Engineer: A tyrosine on one helix stands out at this site, flanked by hydrophobic side chains and ringed by charged ones. The target is the thioredoxin-like protein YtpP from Candidatus Izimaplasma, and the binder is a nanobody, numbered sequentially along its chain.

Target: MNLKKLKNLKEFYDVVETEEKVVIYFSTTFCPDCVILNPYLRVLEKDFRDYNFYGCNRDRFIDLAKHLEIYGVPSFLVFEKGEETGRLVNKLRKSYIEVKTFIDSTITK

Starting nanobody: QVQLVESGGGLVQAGGSLRLSCAVSGRGFDIFDMGWFRQAPGKEREFVAGITPITGRTYVADSAKGRFTISRDNAKNSVYLQMDSLKPEDTALYYCAAGVLFGLRMLRNQGKFKYWGQGTQVTVSS

Structure prediction before any mutation:
């Protein structure tokens, strides 16, 4: 994974609560659909320069992921000013275009 | 399986104090946002106070501000509502709620809380 990885719950909450625009990318160590998406994560970061992207290993954050209902990976949560503004959560493979379109849809004008 | 059990309710005279407790069993207490809600007869359930996990930020409804204090004790997996200067209009069934919400203002949103207790009755007499 090429993104900054969240190390623990404190960092997760610090990032989500204090940063203005955040994308959390949920993955696991053994995730073929995540591997396919990985090369495009840097492109997504450039597409959304005002968002800070973080990786979160679902297996290391299993209780949090369970209660957030992150049932599958790869999955994305978007936060603005400490509030969730959107989620793309399922077990299906996701293309770069699907993820870009999702994140675009969370932006309020 | 997460279970919430409230205690500490009762009958108290106006101006008095009560301390409600909510014991949380099961995994995940340390990541839960916790809230207290209340429902008076014939009224909708309303937000009273909430507290975030990890950072411990609190939010108290305007009707209880300055009188009620929420706190948490992660060692005992418990959340408390200290209620001072009680008024007859505080009479209600008080519920503890738990969930993972993100956002201090989201604590007011009862629909975001996944787990609920059965409630403890608080009755404030004149």
């Amino acid at each position: 994974m090429n993104l900054k990885k969240l190390k623990n719950l404190k960092e997760f909450y610090d990032v989500v609560e204090t940063e203005e625009k955040v994308v959390i990318y949920f993955s696991t160590t053994f995730c073929p659909d995540c591997v396919i998406l990985n090369p495009y994560l840097r492109v997504l970061e450039k597409d959304f320069r005002d968002y800070n992207f973080y990786g979160c290993n679902r297996d290391r954050f299993i209780d949090l992921a369970k209660h957030l209902e992150i049932y599958g990976v790869p999955s994305f949560l978007v936060f603005e000013k400490g509030e969730e503004t959107g989620r793309l959560v399922n077990k299906l493979r996701k293309s770069y275009i699907e993820v870009k379109t999702f994140i675009d849809s969370t932006i309020t004008k | 399986q997460v279970q919430l059990v409230e205690s500490g309710g009762g009958l108290v005279q106006a101006g008095g104090s009560l301390r409600l407790s909510c014991a949380v069993s099961g995994r995940g207490f340390d990541i839960f946002d916790m809230g207290w809600f209340r429902q008076a007869p014939g009224k909708e359930r309303e937000f009273v106070a909430g507290i975030t996990p990890i950072t411990g930020r609190t939010y108290v409804a305007d009707s209880a501000k300055g009188r009620f204090t929420i706190s948490r004790d992660n060692a005992k997996n418990s959340v408390y509502l200290q209620m001072d200067s009680l008024k007859p209009e505080d009479t209600a069934l008080y519920y503890c709620a738990a969930g993972v919400l993100f956002g201090l203002r989201m604590l007011r949103n009862q629909g975001k809380f996944k787990y609920w207790g059965q409630g403890t009755q608080v009755t404030v007499s004149s």

Analyst: That tyrosine is the target's Tyr13. Every structure and verdict here comes from computation, with no affinity measured. Each candidate is compared with the template, the best design so far.

Engineer: Take P53A, I54V and M106L together. In CDR2, our Pro53 rests on the target's Tyr13, and Ile54 on its Lys10 and Tyr13. In CDR3, our Met106 lies against its Glu83.

Analyst: The set is predicted to be neutral, so the template stays. Both smaller CDR2 residues still reach Tyr13, while Leu106 only grazes the target's Gly82. Our Lys112 gains a salt bridge to Glu83 and our Val100 loses its contacts, so gains and losses may cancel.

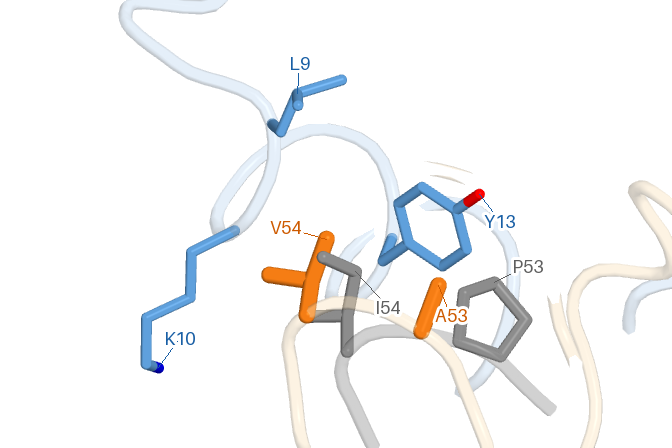
I54V and P53A beside the target's Leu9, Lys10 and Tyr13, with old side chains gray, new ones orange and target residues blue. Only one of the repeated predictions is pictured each time, with dashes for its possible hydrogen bonds; the text follows the consensus of the predictions, so the two can differ.

Engineer: What about G103S? Our Gly103, in CDR3, just brushes the target's Gly82.

Analyst: It is predicted to be tolerated, without displacing the template. Serine makes the same faint contact, apparently adding little.

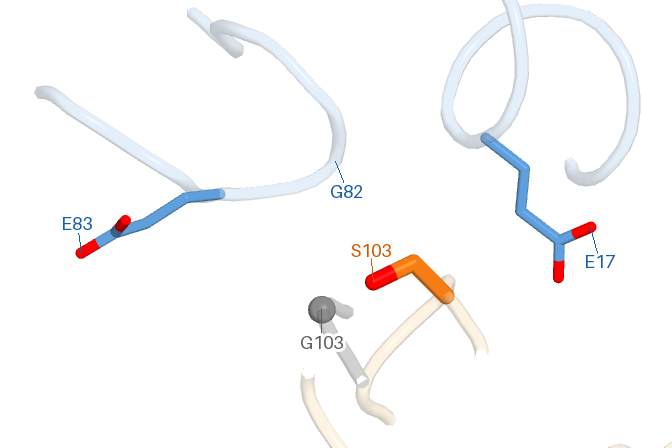
G103S with the target's Glu17, Gly82 and Glu83.

Engineer: And I54Y, T55S and K114D? Besides Ile54, that replaces our Thr55, hydrogen-bonded to the target's Glu17, and our Lys114, which skims its Glu69.

Analyst: Predicted affinity is about level, and nothing carries forward. Tyr54 covers the target's Leu9, Lys10 and Tyr13, serine keeps the hydroxyl bond, and Asp114 makes no lasting contact. The main interactions survive, which probably explains the tie.

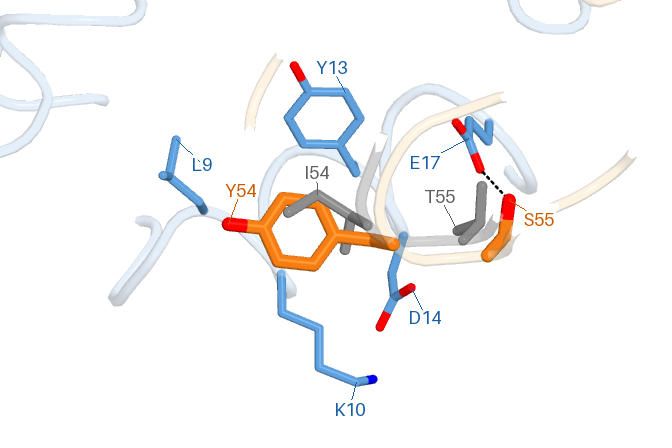
I54Y and T55S near the target's Leu9, Lys10, Tyr13, Asp14 and Glu17.

Engineer: Suppose P53A comes with I31V. Our Ile31, in CDR1, touches the target's Leu9, Asp63, Leu64 and His67, and its backbone bonds to Tyr13.

Analyst: This candidate is a better predicted binder and becomes the template. Val31 keeps the leucines and the backbone bond, Ala53 stays on Tyr13, and our Arg27 gains a backbone hydrogen bond to His67. Smaller residues may seat the loops more comfortably, though this pair doesn't separate their effects.

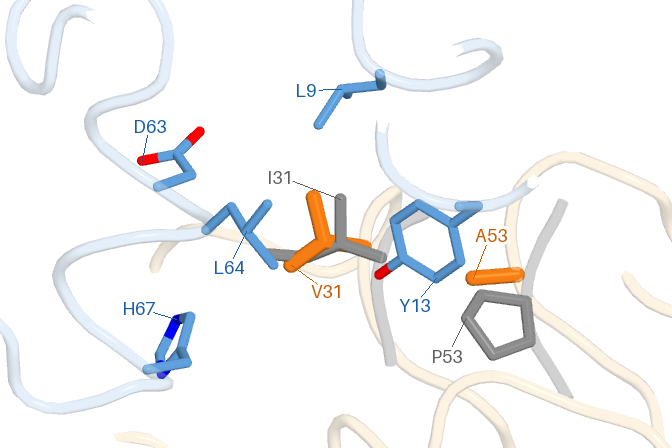
I31V and P53A with the target's Leu9, Tyr13, Asp63, Leu64 and His67.

Engineer: How do I54L and L101K fare? Our Ile54 now meets the target's Leu9, Lys10 and Tyr13, and our Leu101 grazes its Gly82.

Analyst: They are predicted to be severely damaging and are dropped. No reliable binding arrangement emerges, so contacts can't explain it. A new charge beside our hydrophobic Phe102 is a plausible but unproven cause.

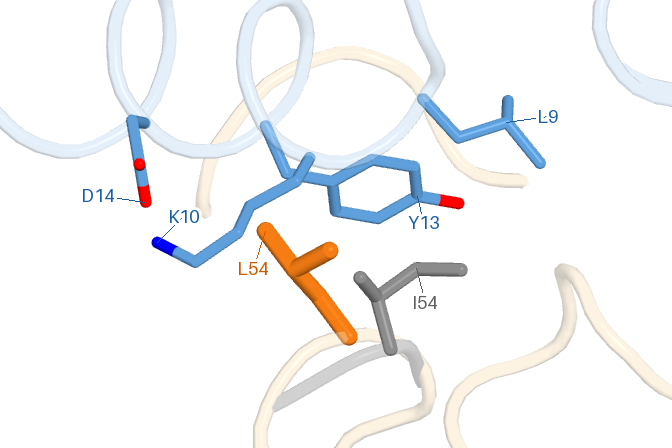
I54L, overlaid on the earlier design's pose, beside the target's Leu9, Lys10, Tyr13 and Asp14.

Engineer: Consider F32L with G103S. Our Phe32 leans on the target's His67, and Gly103 now makes a backbone hydrogen bond to its Glu17.

Analyst: Predicted affinity increases, and both changes enter the template. Leu32 retains His67, Ser103 lies against Glu17, and our Val31 shifts from the target's Leu64 toward Asp63. G103S alone was neutral, which hints that leucine fits better, but that was on another template.

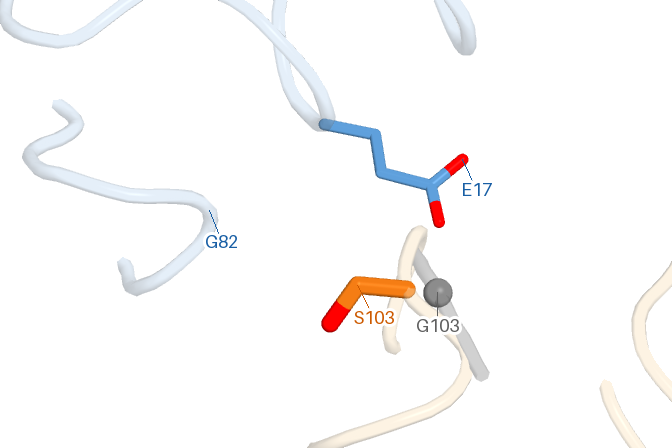
G103S beside the target's Glu17 and Gly82.

Engineer: What of I54M and R57K? Ile54 sits as before, and our Arg57, in CDR2, forms a salt bridge with the target's Glu17.

Analyst: The candidate is expected to be a weaker binder and is set aside. Methionine keeps the isoleucine's partners, but Lys57 loses the bridge. Lysine may lack the reach and hydrogen-bonding geometry of arginine.

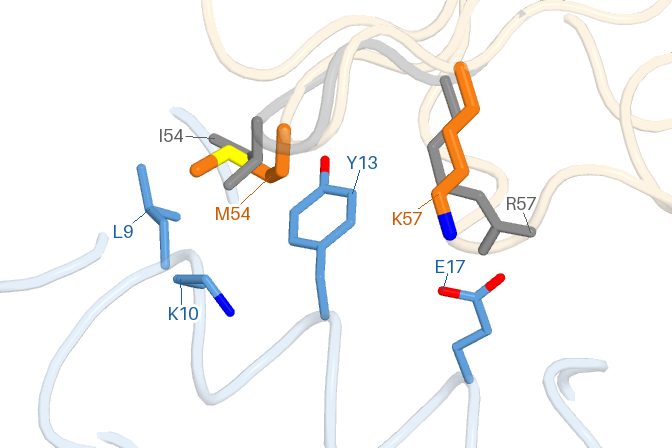
I54M and R57K with the target's Leu9, Lys10, Tyr13 and Glu17.

Engineer: Now G28H, F102W and L104R. Our Phe102 nestles among the target's Phe12, Tyr13, Val16, Leu64, Leu68 and Phe79. Our Gly28 lightly touches its Asp63 and His67, and our Leu104 its Glu17.

Analyst: Predicted affinity decreases sharply, so the template holds. The complex can't be modelled with confidence. Tryptophan may overfill the hydrophobic pocket, but either other change could be responsible.

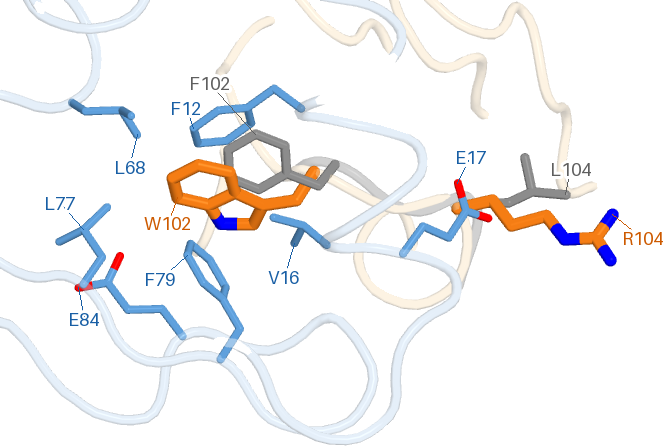
F102W and L104R amid the target's Phe12, Val16, Glu17, Leu68, Phe79 and Glu84.

Engineer: What happens with V31I, L32F and I54Y? Our Val31 contacts the target's Leu9, Asp63 and Tyr13, Leu32 its His67, and Ile54 the same helix as before.

Analyst: That is a much poorer predicted binder and goes no further. Ile31 touches Leu9 and His67 but lacks the backbone bond to Tyr13, while Phe32 and Tyr54 keep their predecessors' partners. All three appeared in an earlier neutral candidate, so any crowding probably depends on the surrounding residues.

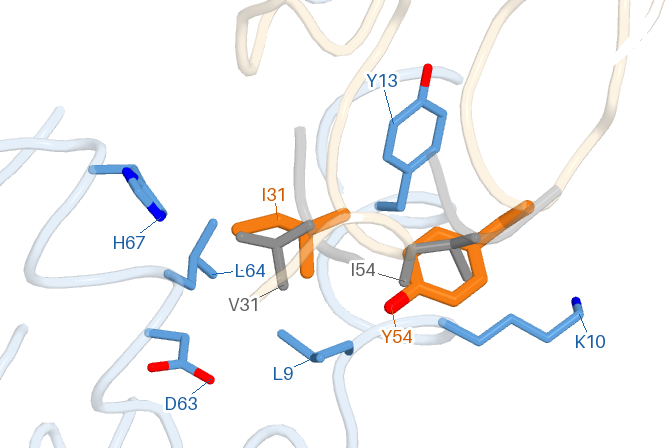
V31I and I54Y with the target's Leu9, Lys10, Tyr13, Asp63, Leu64 and His67.

Engineer: And T55S alone? In this template our Thr55 has no persistent contact with the target.

Analyst: It is predicted to be beneficial, and the template takes it. Serine makes no lasting contact either, so the interface doesn't explain the gain.

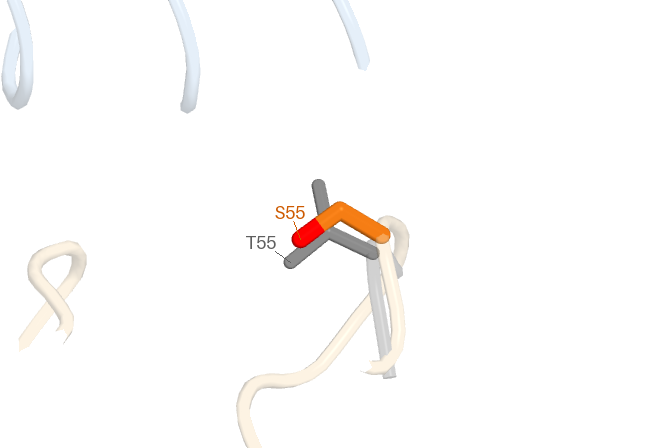
T55S, with no target residue near enough to draw.

Engineer: Take I54V with M106S. Our Ile54 still meets the target's Leu9, Lys10 and Tyr13, and our Met106 its Glu83.

Analyst: The pair is predicted to be deleterious and isn't kept. Valine holds the same partners, and Ser106 hydrogen-bonds to Glu83. Those contacts give no clear reason for the decline.

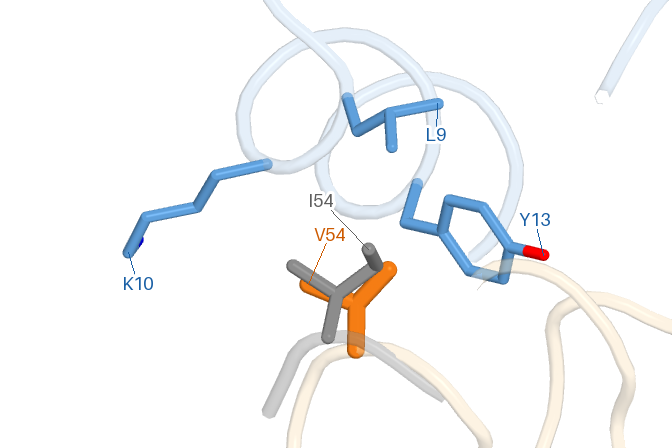
I54V beside the target's Leu9, Lys10 and Tyr13.

Engineer: What does R57Y do, given our arginine's bridge to the target's Glu17?

Analyst: Predicted affinity decreases steeply, so arginine stays. Tyr57 finds no stable partner, and our Ala53 loses the target's Tyr13. Together with the lysine candidate, this suggests the bridge helps anchor CDR2.

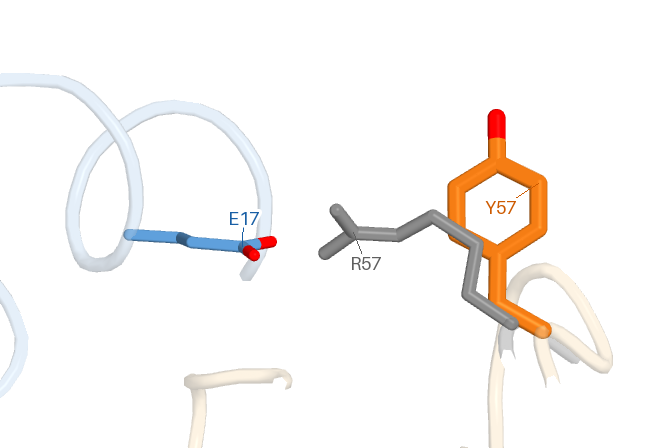
R57Y and the target's Glu17.

Engineer: Suppose I54V and M106S come with F113Y. Our Phe113, in CDR3, has no regular contact with the target.

Analyst: It is a poorer predicted binder, leaving the template as it is. Val54 and Ser106 behave as before, Tyr113 stays off the target, and our Ala53 slips from Tyr13. The added hydroxyl seems to offer no compensation.

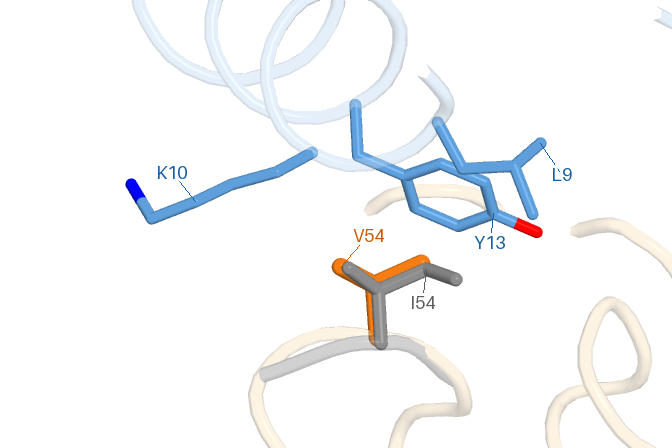
I54V against the target's Leu9, Lys10 and Tyr13.

Engineer: And I54V and M106S with D33A? Our Asp33, in CDR1, only brushes the target's Tyr13.

Analyst: This is expected to be a stronger binder, and all three changes join the template. Ala33 makes no lasting contact, Val54 touches only Tyr13, Ser106 bonds to Glu83, and our Ser55 gains a hydrogen bond to the target's Glu17. The other two changes lost ground on the same template, so D33A makes the difference. It may help by removing an unpaired negative charge near a rather acidic surface.

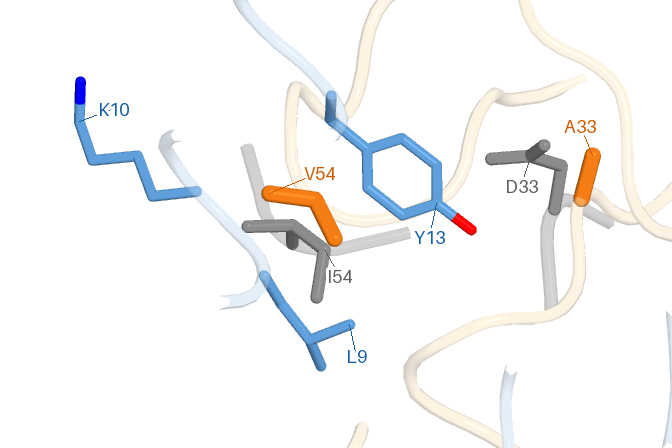
I54V and D33A near the target's Leu9, Lys10 and Tyr13.

Engineer: How about V100D and S106G? Our Val100 rests against the target's Leu64, His67 and Leu68, and Ser106 has that bond to its Glu83.

Analyst: They are predicted to be highly damaging and are discarded. No dependable pose results. Burying a carboxylate against leucines is likely costly, though losing the serine's hydroxyl could contribute.

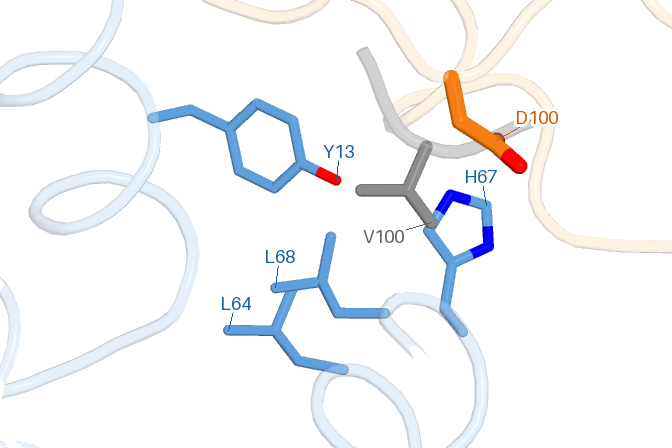
V100D with the target's Tyr13, Leu64, His67 and Leu68.

Engineer: What about V31I alone? Our Val31 now touches the target's Leu9, Leu64 and His67, with the backbone bond to Tyr13.

Analyst: Predicted affinity decreases, so valine remains. Isoleucine keeps those contacts and adds the target's Asp63. Touching more need not mean fitting better, and the extra carbon may crowd this spot.

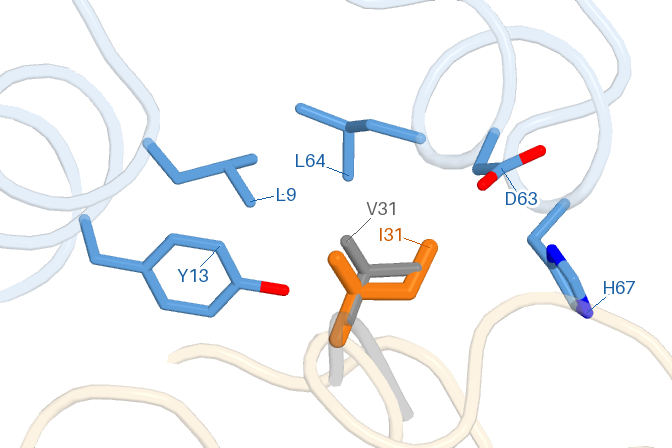
V31I among the target's Leu9, Tyr13, Asp63, Leu64 and His67.

Engineer: Which design comes out best overall?

Analyst: The template carrying I31V, F32L, D33A, P53A, I54V, T55S, G103S and M106S. It is a far better predicted binder than the start, with a confidently modelled interface.

Final nanobody: QVQLVESGGGLVQAGGSLRLSCAVSGRGFDVLAMGWFRQAPGKEREFVAGITAVSGRTYVADSAKGRFTISRDNAKNSVYLQMDSLKPEDTALYYCAAGVLFSLRSLRNQGKFKYWGQGTQVTVSS

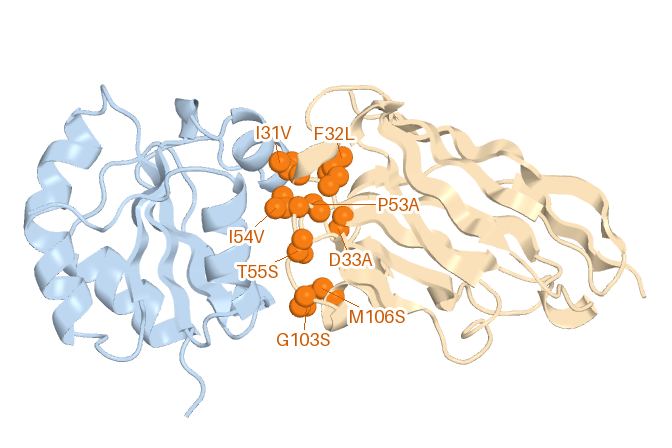
The whole final complex, with the target pale blue, the binder pale orange and the side chains that differ from the start as orange spheres.

Engineer: So what does this target want from a binder?

Analyst: The predictions favor a hydrophobic center, with our Phe102 among the target's Phe12, Tyr13, Val16 and Phe79, and our Val100 against its Leu64, His67 and Leu68. Neither was changed alone, so their importance is inferred. Around the target's Tyr13 and His67, compact residues do well: our Val31, Leu32, Ala53 and Val54, with alanine replacing aspartate at 33.

The acidic rim suits positive charges and small hydroxyls. Our Arg57 and Ser55 meet the target's Glu17, and our Arg27 pairs with its Asp63. Our Arg105, Lys112, Ser103 and Ser106 gather at its Glu83, while our Lys114 bridges to its Glu69 and our Tyr115 bonds to its His67.

The clearest predicted penalties come from replacing our Arg57 or enlarging Val31. With less certainty, the predictions also argue against charge at binder positions 100 and 101, or a larger ring at 102.